Student: The target is a SpoVG family protein from Clostridia: MRVTKVDVTIPSSGYYLGYVSLVLDNAYTLNGVRITRRADGGLQVLYPHLAEREGKRRQIFAFKPMNPIAHKRIEQAVLSAYKEELRKAGSTSGF

The starting nanobody, numbered sequentially, is: QVQLQESGGGLVQAGGSLRLSCAASGSIGSFLLVDWDRQAPGKQRELVATILVNGATFYADSVKGRFTISRDNAKNTVYLQMNSLKPEDTAVYYCNAEFLDSSGRWIRYWGQGTQVTVSS

The predicted pose of the binder on its target:
Amino acid sequence: MRVTKVDVTIPSSGYYLGYVSLVLDNAYTLNGVRITRRADGGLQVLYPHLAEREGKRRQIFAFKPMNPIAHKRIEQAVLSAYKEELRKAGSTSGF
Amino acid sequence: QVQLQESGGGLVQAGGSLRLSCAASGSIGSFLLVDWDRQAPGKQRELVATILVNGATFYADSVKGRFTISRDNAKNTVYLQMNSLKPEDTAVYYCNAEFLDSSGRWIRYWGQGTQVTVSS
């Protein structure tokens, strides 16, 4: 399974740092992927779930990778696209 | 090599305000984001606020509405304005940022920290 496209929407504020749609094997669209921060400051990919949307604990995922290799592949593709989209928004050195 | 230096910490009474500064220097490339984290004695470090290169801002629930992150490009400085301070805001505050290096890789740098103490 390959991630063949990543579409990133970066909000101006709110809880989530990004909203992401994926295309898998040029055949399937996966929506509802989000980006947030872990407690240690790293970026985290959140997979879509069927539970209530209020940011409370998850219940059942609509989609999630079942092993570390699949998880890493999706995470790397999503985070790379997210950082590139942010880079396009910034053009100056420094803060 | 990027260096980050925090300043502006100190002792303040509950309900008071402080403004922290994070100044960047050295071989500075483009940044991706700047975080303020904090660590209280005996606790894990937690994310407080984030500003992205496009200006978007994000806050931990515990500080939302009281803290404001901002940047000044001319001074290579990011600020954390902390209002309505509470004793539970007492911690060492760290800035950290992700910069693009000359080889095209994103590298994260950390400051040394500045102590904030809020007395009741």

Tutor: All structures and binding changes here are computed predictions, not measurements.

Student: Does p.Phe31Leu leave the target bound more firmly than the starting design does?

Tutor: No, predicted binding is weaker. Neither design has a reliable pose, so contacts cannot explain this CDR1 change. The start remains the working design.

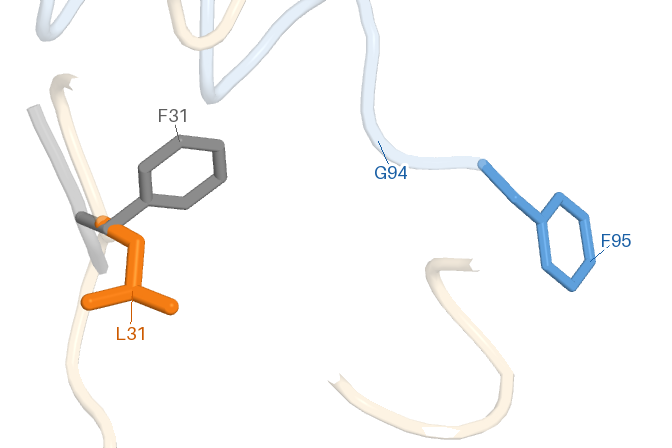
p.Phe31Leu with target Gly94 and Phe95, showing the old side chain gray, the new orange and the target's residues blue. Only one of the repeated predictions is pictured each time, with dashes for its possible hydrogen bonds; the text goes by what most predictions agree on, which may be fewer bonds.

Student: Should p.Leu33Ile/p.Glu98Asp be avoided?

Tutor: No, it boosts predicted binding and becomes the working design. A credible pose emerges, with Ile33 in CDR1 against target Arg37 and Leu86, and Asp98 in CDR3 forming a salt bridge to Arg37. Either mutation, or both, could be responsible.

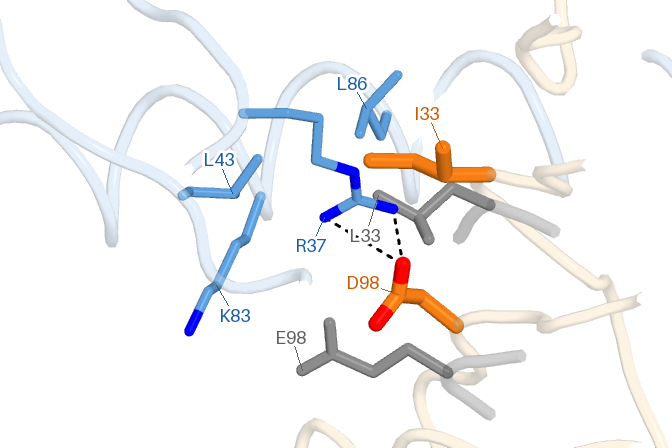
p.Leu33Ile/p.Glu98Asp with target Arg37, Leu43, Lys83 and Leu86.

Student: How does p.Trp106Phe fare against the working design?

Tutor: Worse, in the prediction. Trp106 in CDR3 rests against target Lys83 and Leu86, whereas the variant has no dependable pose. The smaller ring may cover too little of that helix.

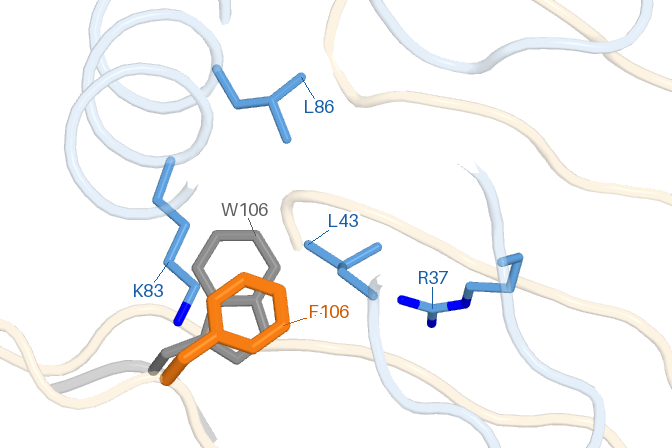
p.Trp106Phe with target Arg37, Leu43, Lys83 and Leu86.

Student: Does p.Leu32Tyr/p.Phe58Tyr tighten the hold?

Tutor: No, the predicted hold is far weaker, and the pose becomes uncertain. Leu32 in CDR1 lay against target Leu86 and Arg87, and Phe58 in CDR2 against Pro11, Ser13, Gly14 and Leu17. Extra bulk or polarity could disrupt either patch.

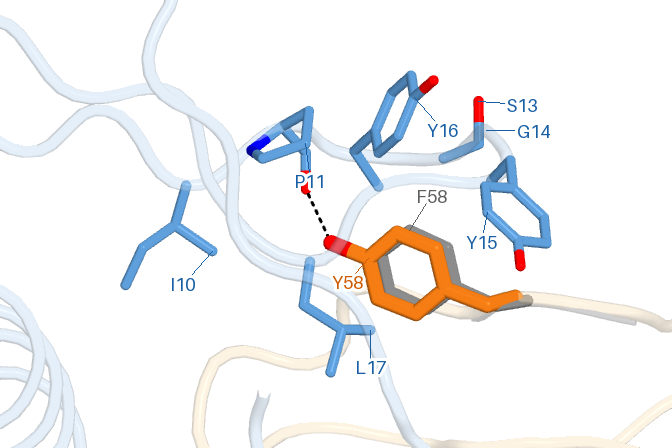
p.Phe58Tyr with target Pro11, Ser13, Gly14 and Leu17.

Student: Should I avoid p.Asp35Ile/p.Phe58Glu?

Tutor: Yes, computed binding drops sharply, leaving no reliable pose. The pair removes the salt bridge from CDR1's Asp35 to target Arg37 and puts a charge where Phe58 met target Pro11 and Leu17. Both changes are plausibly costly.

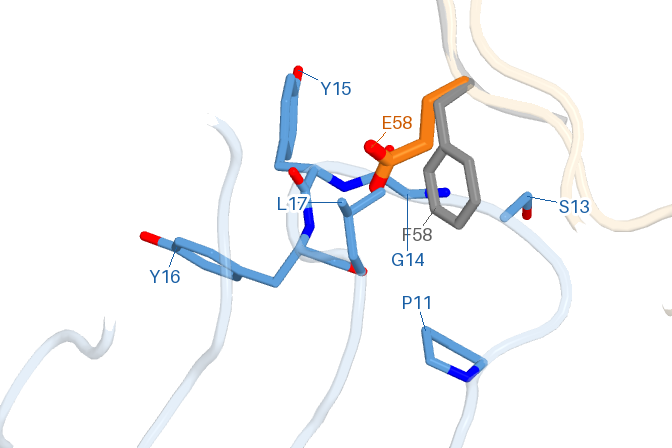
p.Phe58Glu, overlaid on the earlier pose, with target Pro11, Gly14 and Leu17.

Student: How does p.Phe58Met compare?

Tutor: It is predicted to fare better, and we carry it forward. Met58 keeps target Gly14 and Leu17 but gives up Pro11 and Ser13, while binder Ser30 loses its packing and hydrogen bond with target Gly90. A flexible hydrophobic chain may fit more easily, though the contacts don't explain the gain.

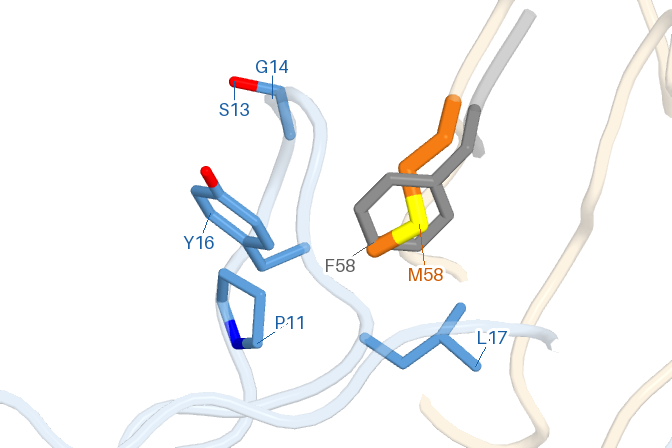
p.Phe58Met with target Pro11, Ser13, Gly14 and Leu17.

Student: Is the target held more firmly with p.Leu100Phe?

Tutor: Yes, more firmly in the prediction, so it joins the working design. Like the leucine, Phe100 in CDR3 lies against target Lys83 and Arg87, although binder Ile33 loses touch with Arg37. An aromatic face probably suits those long, positively charged side chains.

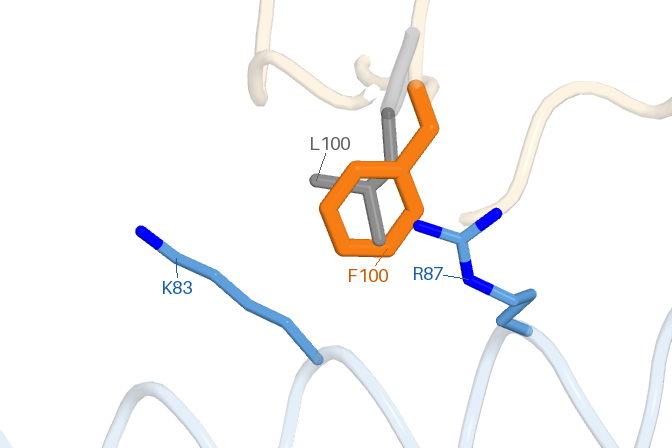
p.Leu100Phe with target Lys83 and Arg87.

Student: Should p.Ala56Leu/p.Gly104Val be avoided?

Tutor: Yes, predicted binding falls steeply. In CDR2, Ala56 touched target Ser12, while Leu56 meets Pro11 and Ser13. In CDR3, Gly104 grazed target Arg87, while Val104 has no lasting partner. Some contacts appear elsewhere, but binder Val53 loses target Leu86 and binder Trp110 loses Gly41. Either larger residue might shift the fit.

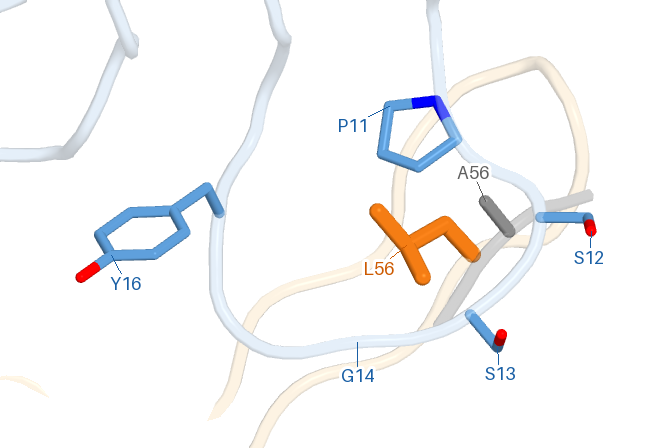
p.Ala56Leu with target Pro11, Ser12 and Ser13.

Student: How does p.Ala56Gly fare?

Tutor: Better, by the prediction, and we keep it. Gly56 only brushes target Pro11 and Ser12, but binder Leu52 now reaches Pro11 and Leu17, and binder Asn54 hydrogen-bonds to the backbone of Ile10. Removing the methyl group seems to let CDR2 settle against this target loop.

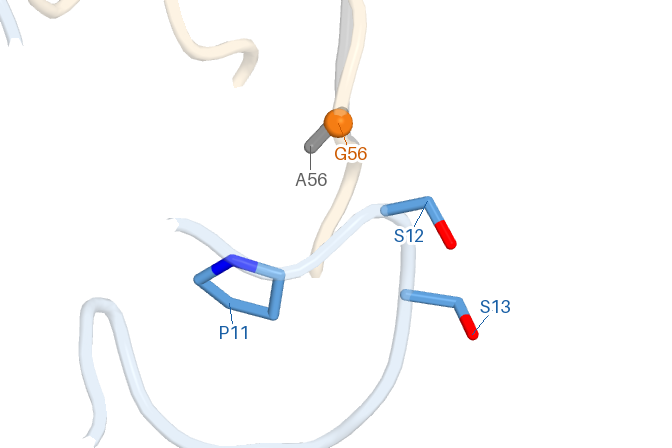
p.Ala56Gly with target Pro11, Ser12 and Ser13.

Student: Does p.Leu32Phe/p.Phe100Pro strengthen binding?

Tutor: No, it is predicted to be much weaker, with no trustworthy pose. Both original residues leaned on the target helix, Leu32 at Leu86 and Arg87, and Phe100 at Lys83 and Arg87. Phenylalanine might crowd the first site, and proline might bend CDR3 at the second.

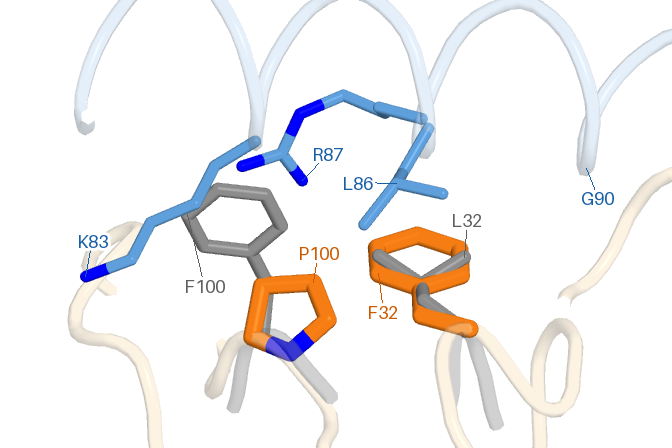
p.Leu32Phe/p.Phe100Pro with target Lys83, Leu86 and Arg87.

Student: Is p.Gly56Arg one to avoid?

Tutor: Yes, modelled binding drops heavily. Arg56 hydrogen-bonds to the backbone of target Pro11, Gly14 and Tyr16 and lies along Pro11, Ser12 and Ser13. However, the binder loses three links: Thr50 to target Leu17, Leu52 to Pro11, and Asn54 to Ile10. A large residue here apparently gains contacts at its neighbors' expense.

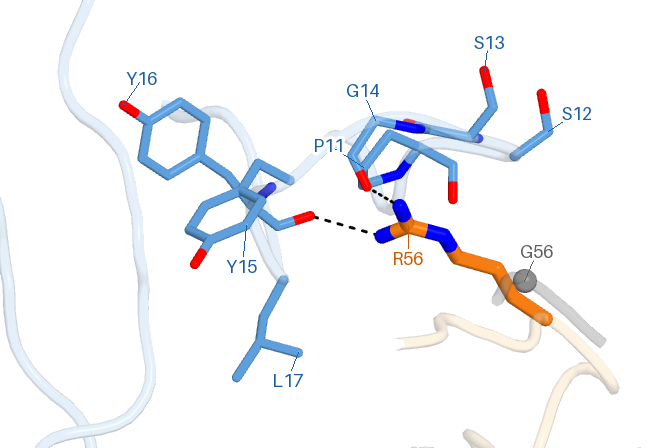
p.Gly56Arg with target Pro11, Ser12, Ser13, Gly14 and Tyr16.

Student: How does p.Ile33Leu/p.Val53Arg do?

Tutor: Far worse, with no convincing pose predicted. Ile33 touched target Leu86, and Val53 in CDR2 nestled against Leu86, Ala89 and Gly90. Arginine seems ill suited to that nonpolar patch, but restoring Leu33 could also contribute.

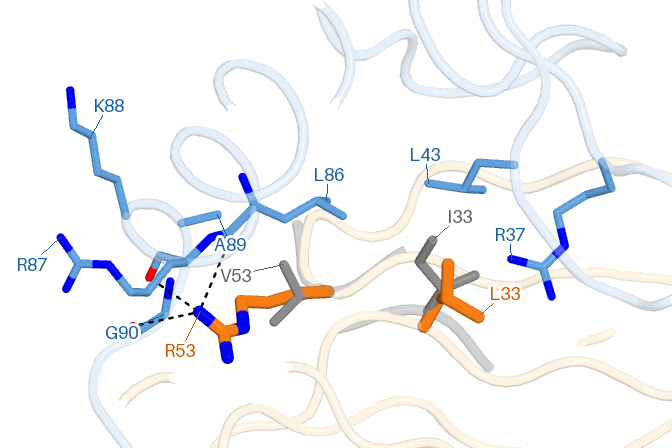
p.Ile33Leu/p.Val53Arg with target Arg37, Leu86, Ala89 and Gly90.

Student: Does p.Thr50Asn/p.Asp98Phe give a firmer grip?

Tutor: No, the computed grip is far weaker, and the pose changes. Thr50 in CDR2 met target Leu17, and Asp98 paired with Arg37. Now Asn50 hydrogen-bonds to target Gln76, while Phe98 lies against Val3 through Val6 and Ala77. Losing the salt bridge may help unseat the binder, though neither mutation is isolated.

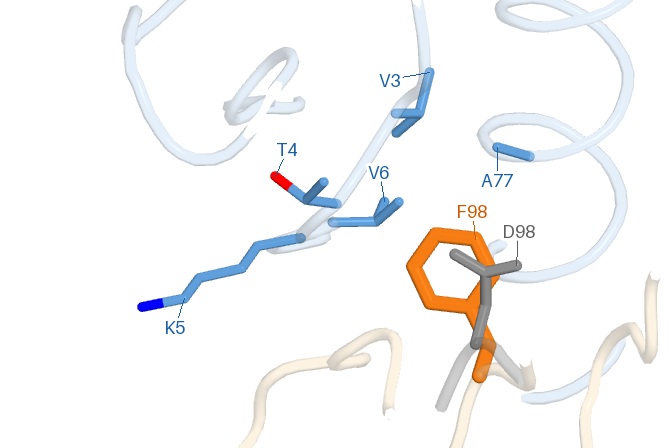
p.Asp98Phe, with the old binder overlaid on the new pose, beside target Val3, Thr4, Lys5, Val6 and Ala77.

Student: Should I steer clear of p.Val53Leu/p.Trp106Asn?

Tutor: Yes, predicted binding plunges and the pose is no longer clear. Leucine may overfill Val53's spot by target Leu86, Ala89 and Gly90. Asparagine gives up the broad ring that Trp106 now sets against target Leu43 and Lys83, echoing the earlier loss with phenylalanine.

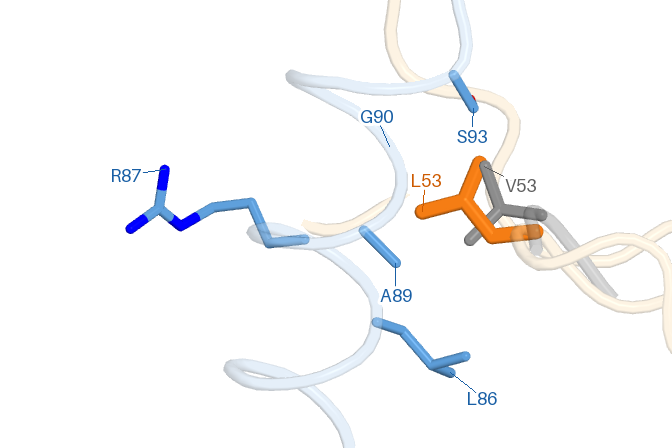
p.Val53Leu, overlaid on the earlier pose, with target Leu86, Ala89 and Gly90.

Student: How does p.Met58Asn compare?

Tutor: It fares worse in the prediction. In the working design, Met58 touches target Pro11, Ser13, Tyr15 and Leu17. Asn58 meets only Gly14 and Tyr15, hydrogen-bonding to the latter's backbone, and binder Val53 loses target Gly90. The new bond apparently doesn't repay the lost hydrophobic packing.

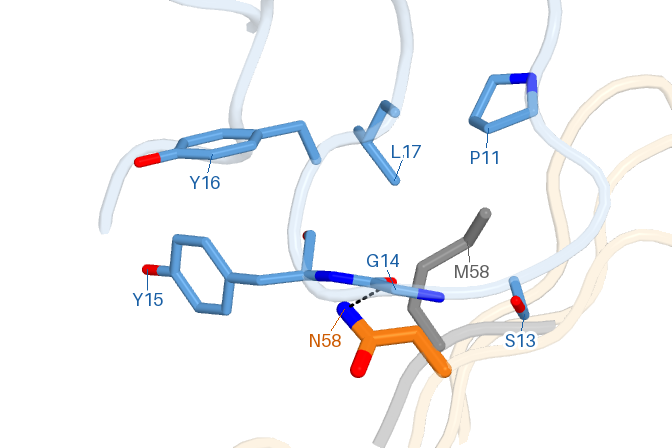
p.Met58Asn with target Pro11, Ser13, Gly14, Tyr15 and Leu17.

Student: Does p.Ser30Thr bind more firmly?

Tutor: No, about as firmly, by the prediction. Ser30 in CDR1 has no stable partner, and Thr30 just grazes target Gly90, probably too lightly to matter. We keep serine.

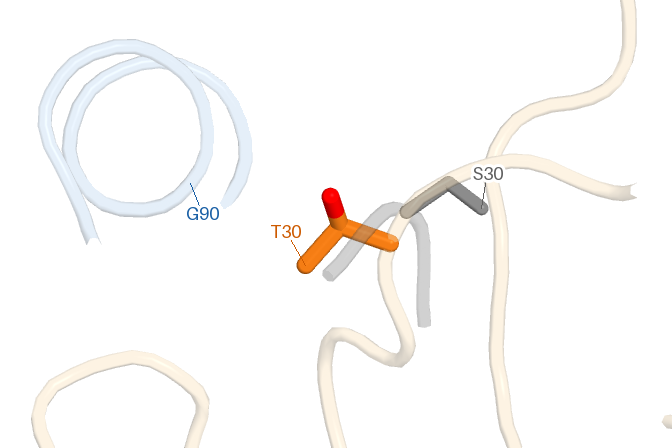
p.Ser30Thr with target Gly90.

Student: Should p.Gly29Lys be avoided?

Tutor: Not necessarily; it is predicted to be neutral. Gly29 in CDR1 makes no lasting contact, whereas Lys29 reaches target Phe95, and binder Asp61 gains a hydrogen bond to target Tyr15. These may be too peripheral to help, and glycine stays.

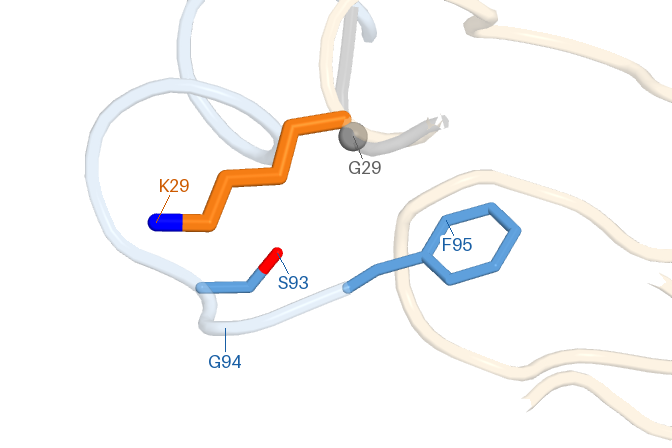
p.Gly29Lys with target Ser93, Gly94 and Phe95.

Student: How does p.Asp35Glu/p.Met58Asn fare?

Tutor: About equally in the prediction, so the working design stands. Glu35 preserves the salt bridge to target Arg37, and Asn58 repeats its contacts with Gly14 and Tyr15. Binder Thr57 gains a backbone hydrogen bond with target Gly14, while binder Thr50, Val53 and Trp110 lose Leu17, Gly90 and Asp40, respectively. Since Asn58 alone does worse, Glu35 may compensate.

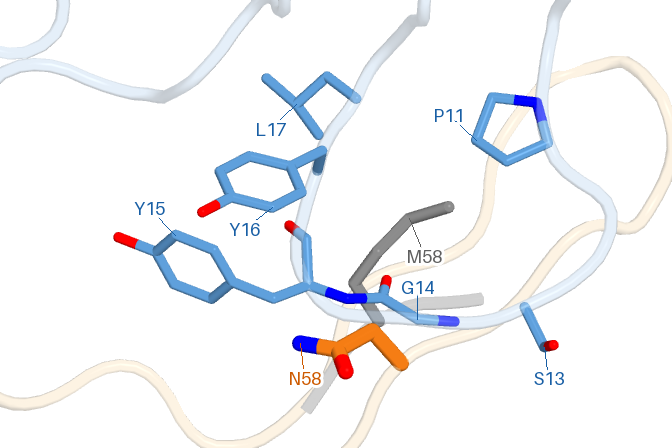
p.Met58Asn with target Pro11, Gly14, Tyr15 and Leu17.

Student: Which design is best overall?

Tutor: The one carrying p.Leu33Ile/p.Ala56Gly/p.Phe58Met/p.Glu98Asp/p.Leu100Phe, with a confident interface and far better predicted binding than the start: QVQLQESGGGLVQAGGSLRLSCAASGSIGSFLIVDWDRQAPGKQRELVATILVNGGTMYADSVKGRFTISRDNAKNTVYLQMNSLKPEDTAVYYCNADFFDSSGRWIRYWGQGTQVTVSS

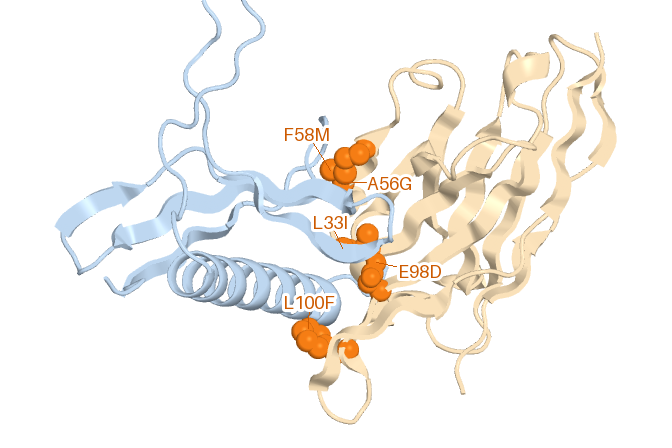
The final complex, with the target pale blue, the binder pale orange and side chains that differ from the start as orange spheres.

Student: What does this target want from a binder?

Tutor: The predictions favor acidic residues at binder positions 35 and 98 to pair with target Arg37, with either aspartate or glutamate plausible at 35. Along the target helix from Lys83 to Gly90, they favor aliphatic Leu32, Ile33 and Val53 beside aromatic Phe100 and Trp106. At the target's Ile10 to Leu17 stretch, they favor flexible, hydrophobic Met58 and tiny Gly56, which seems to let binder Thr50, Leu52 and Asn54 make their contacts. Binder positions 29 and 30 appear tolerant.

They argue against bulk at 56, a smaller residue at 106, and asparagine alone at 58. Enlarging 32 or 53, or removing either acid, also looks risky, though that evidence comes only from paired mutations.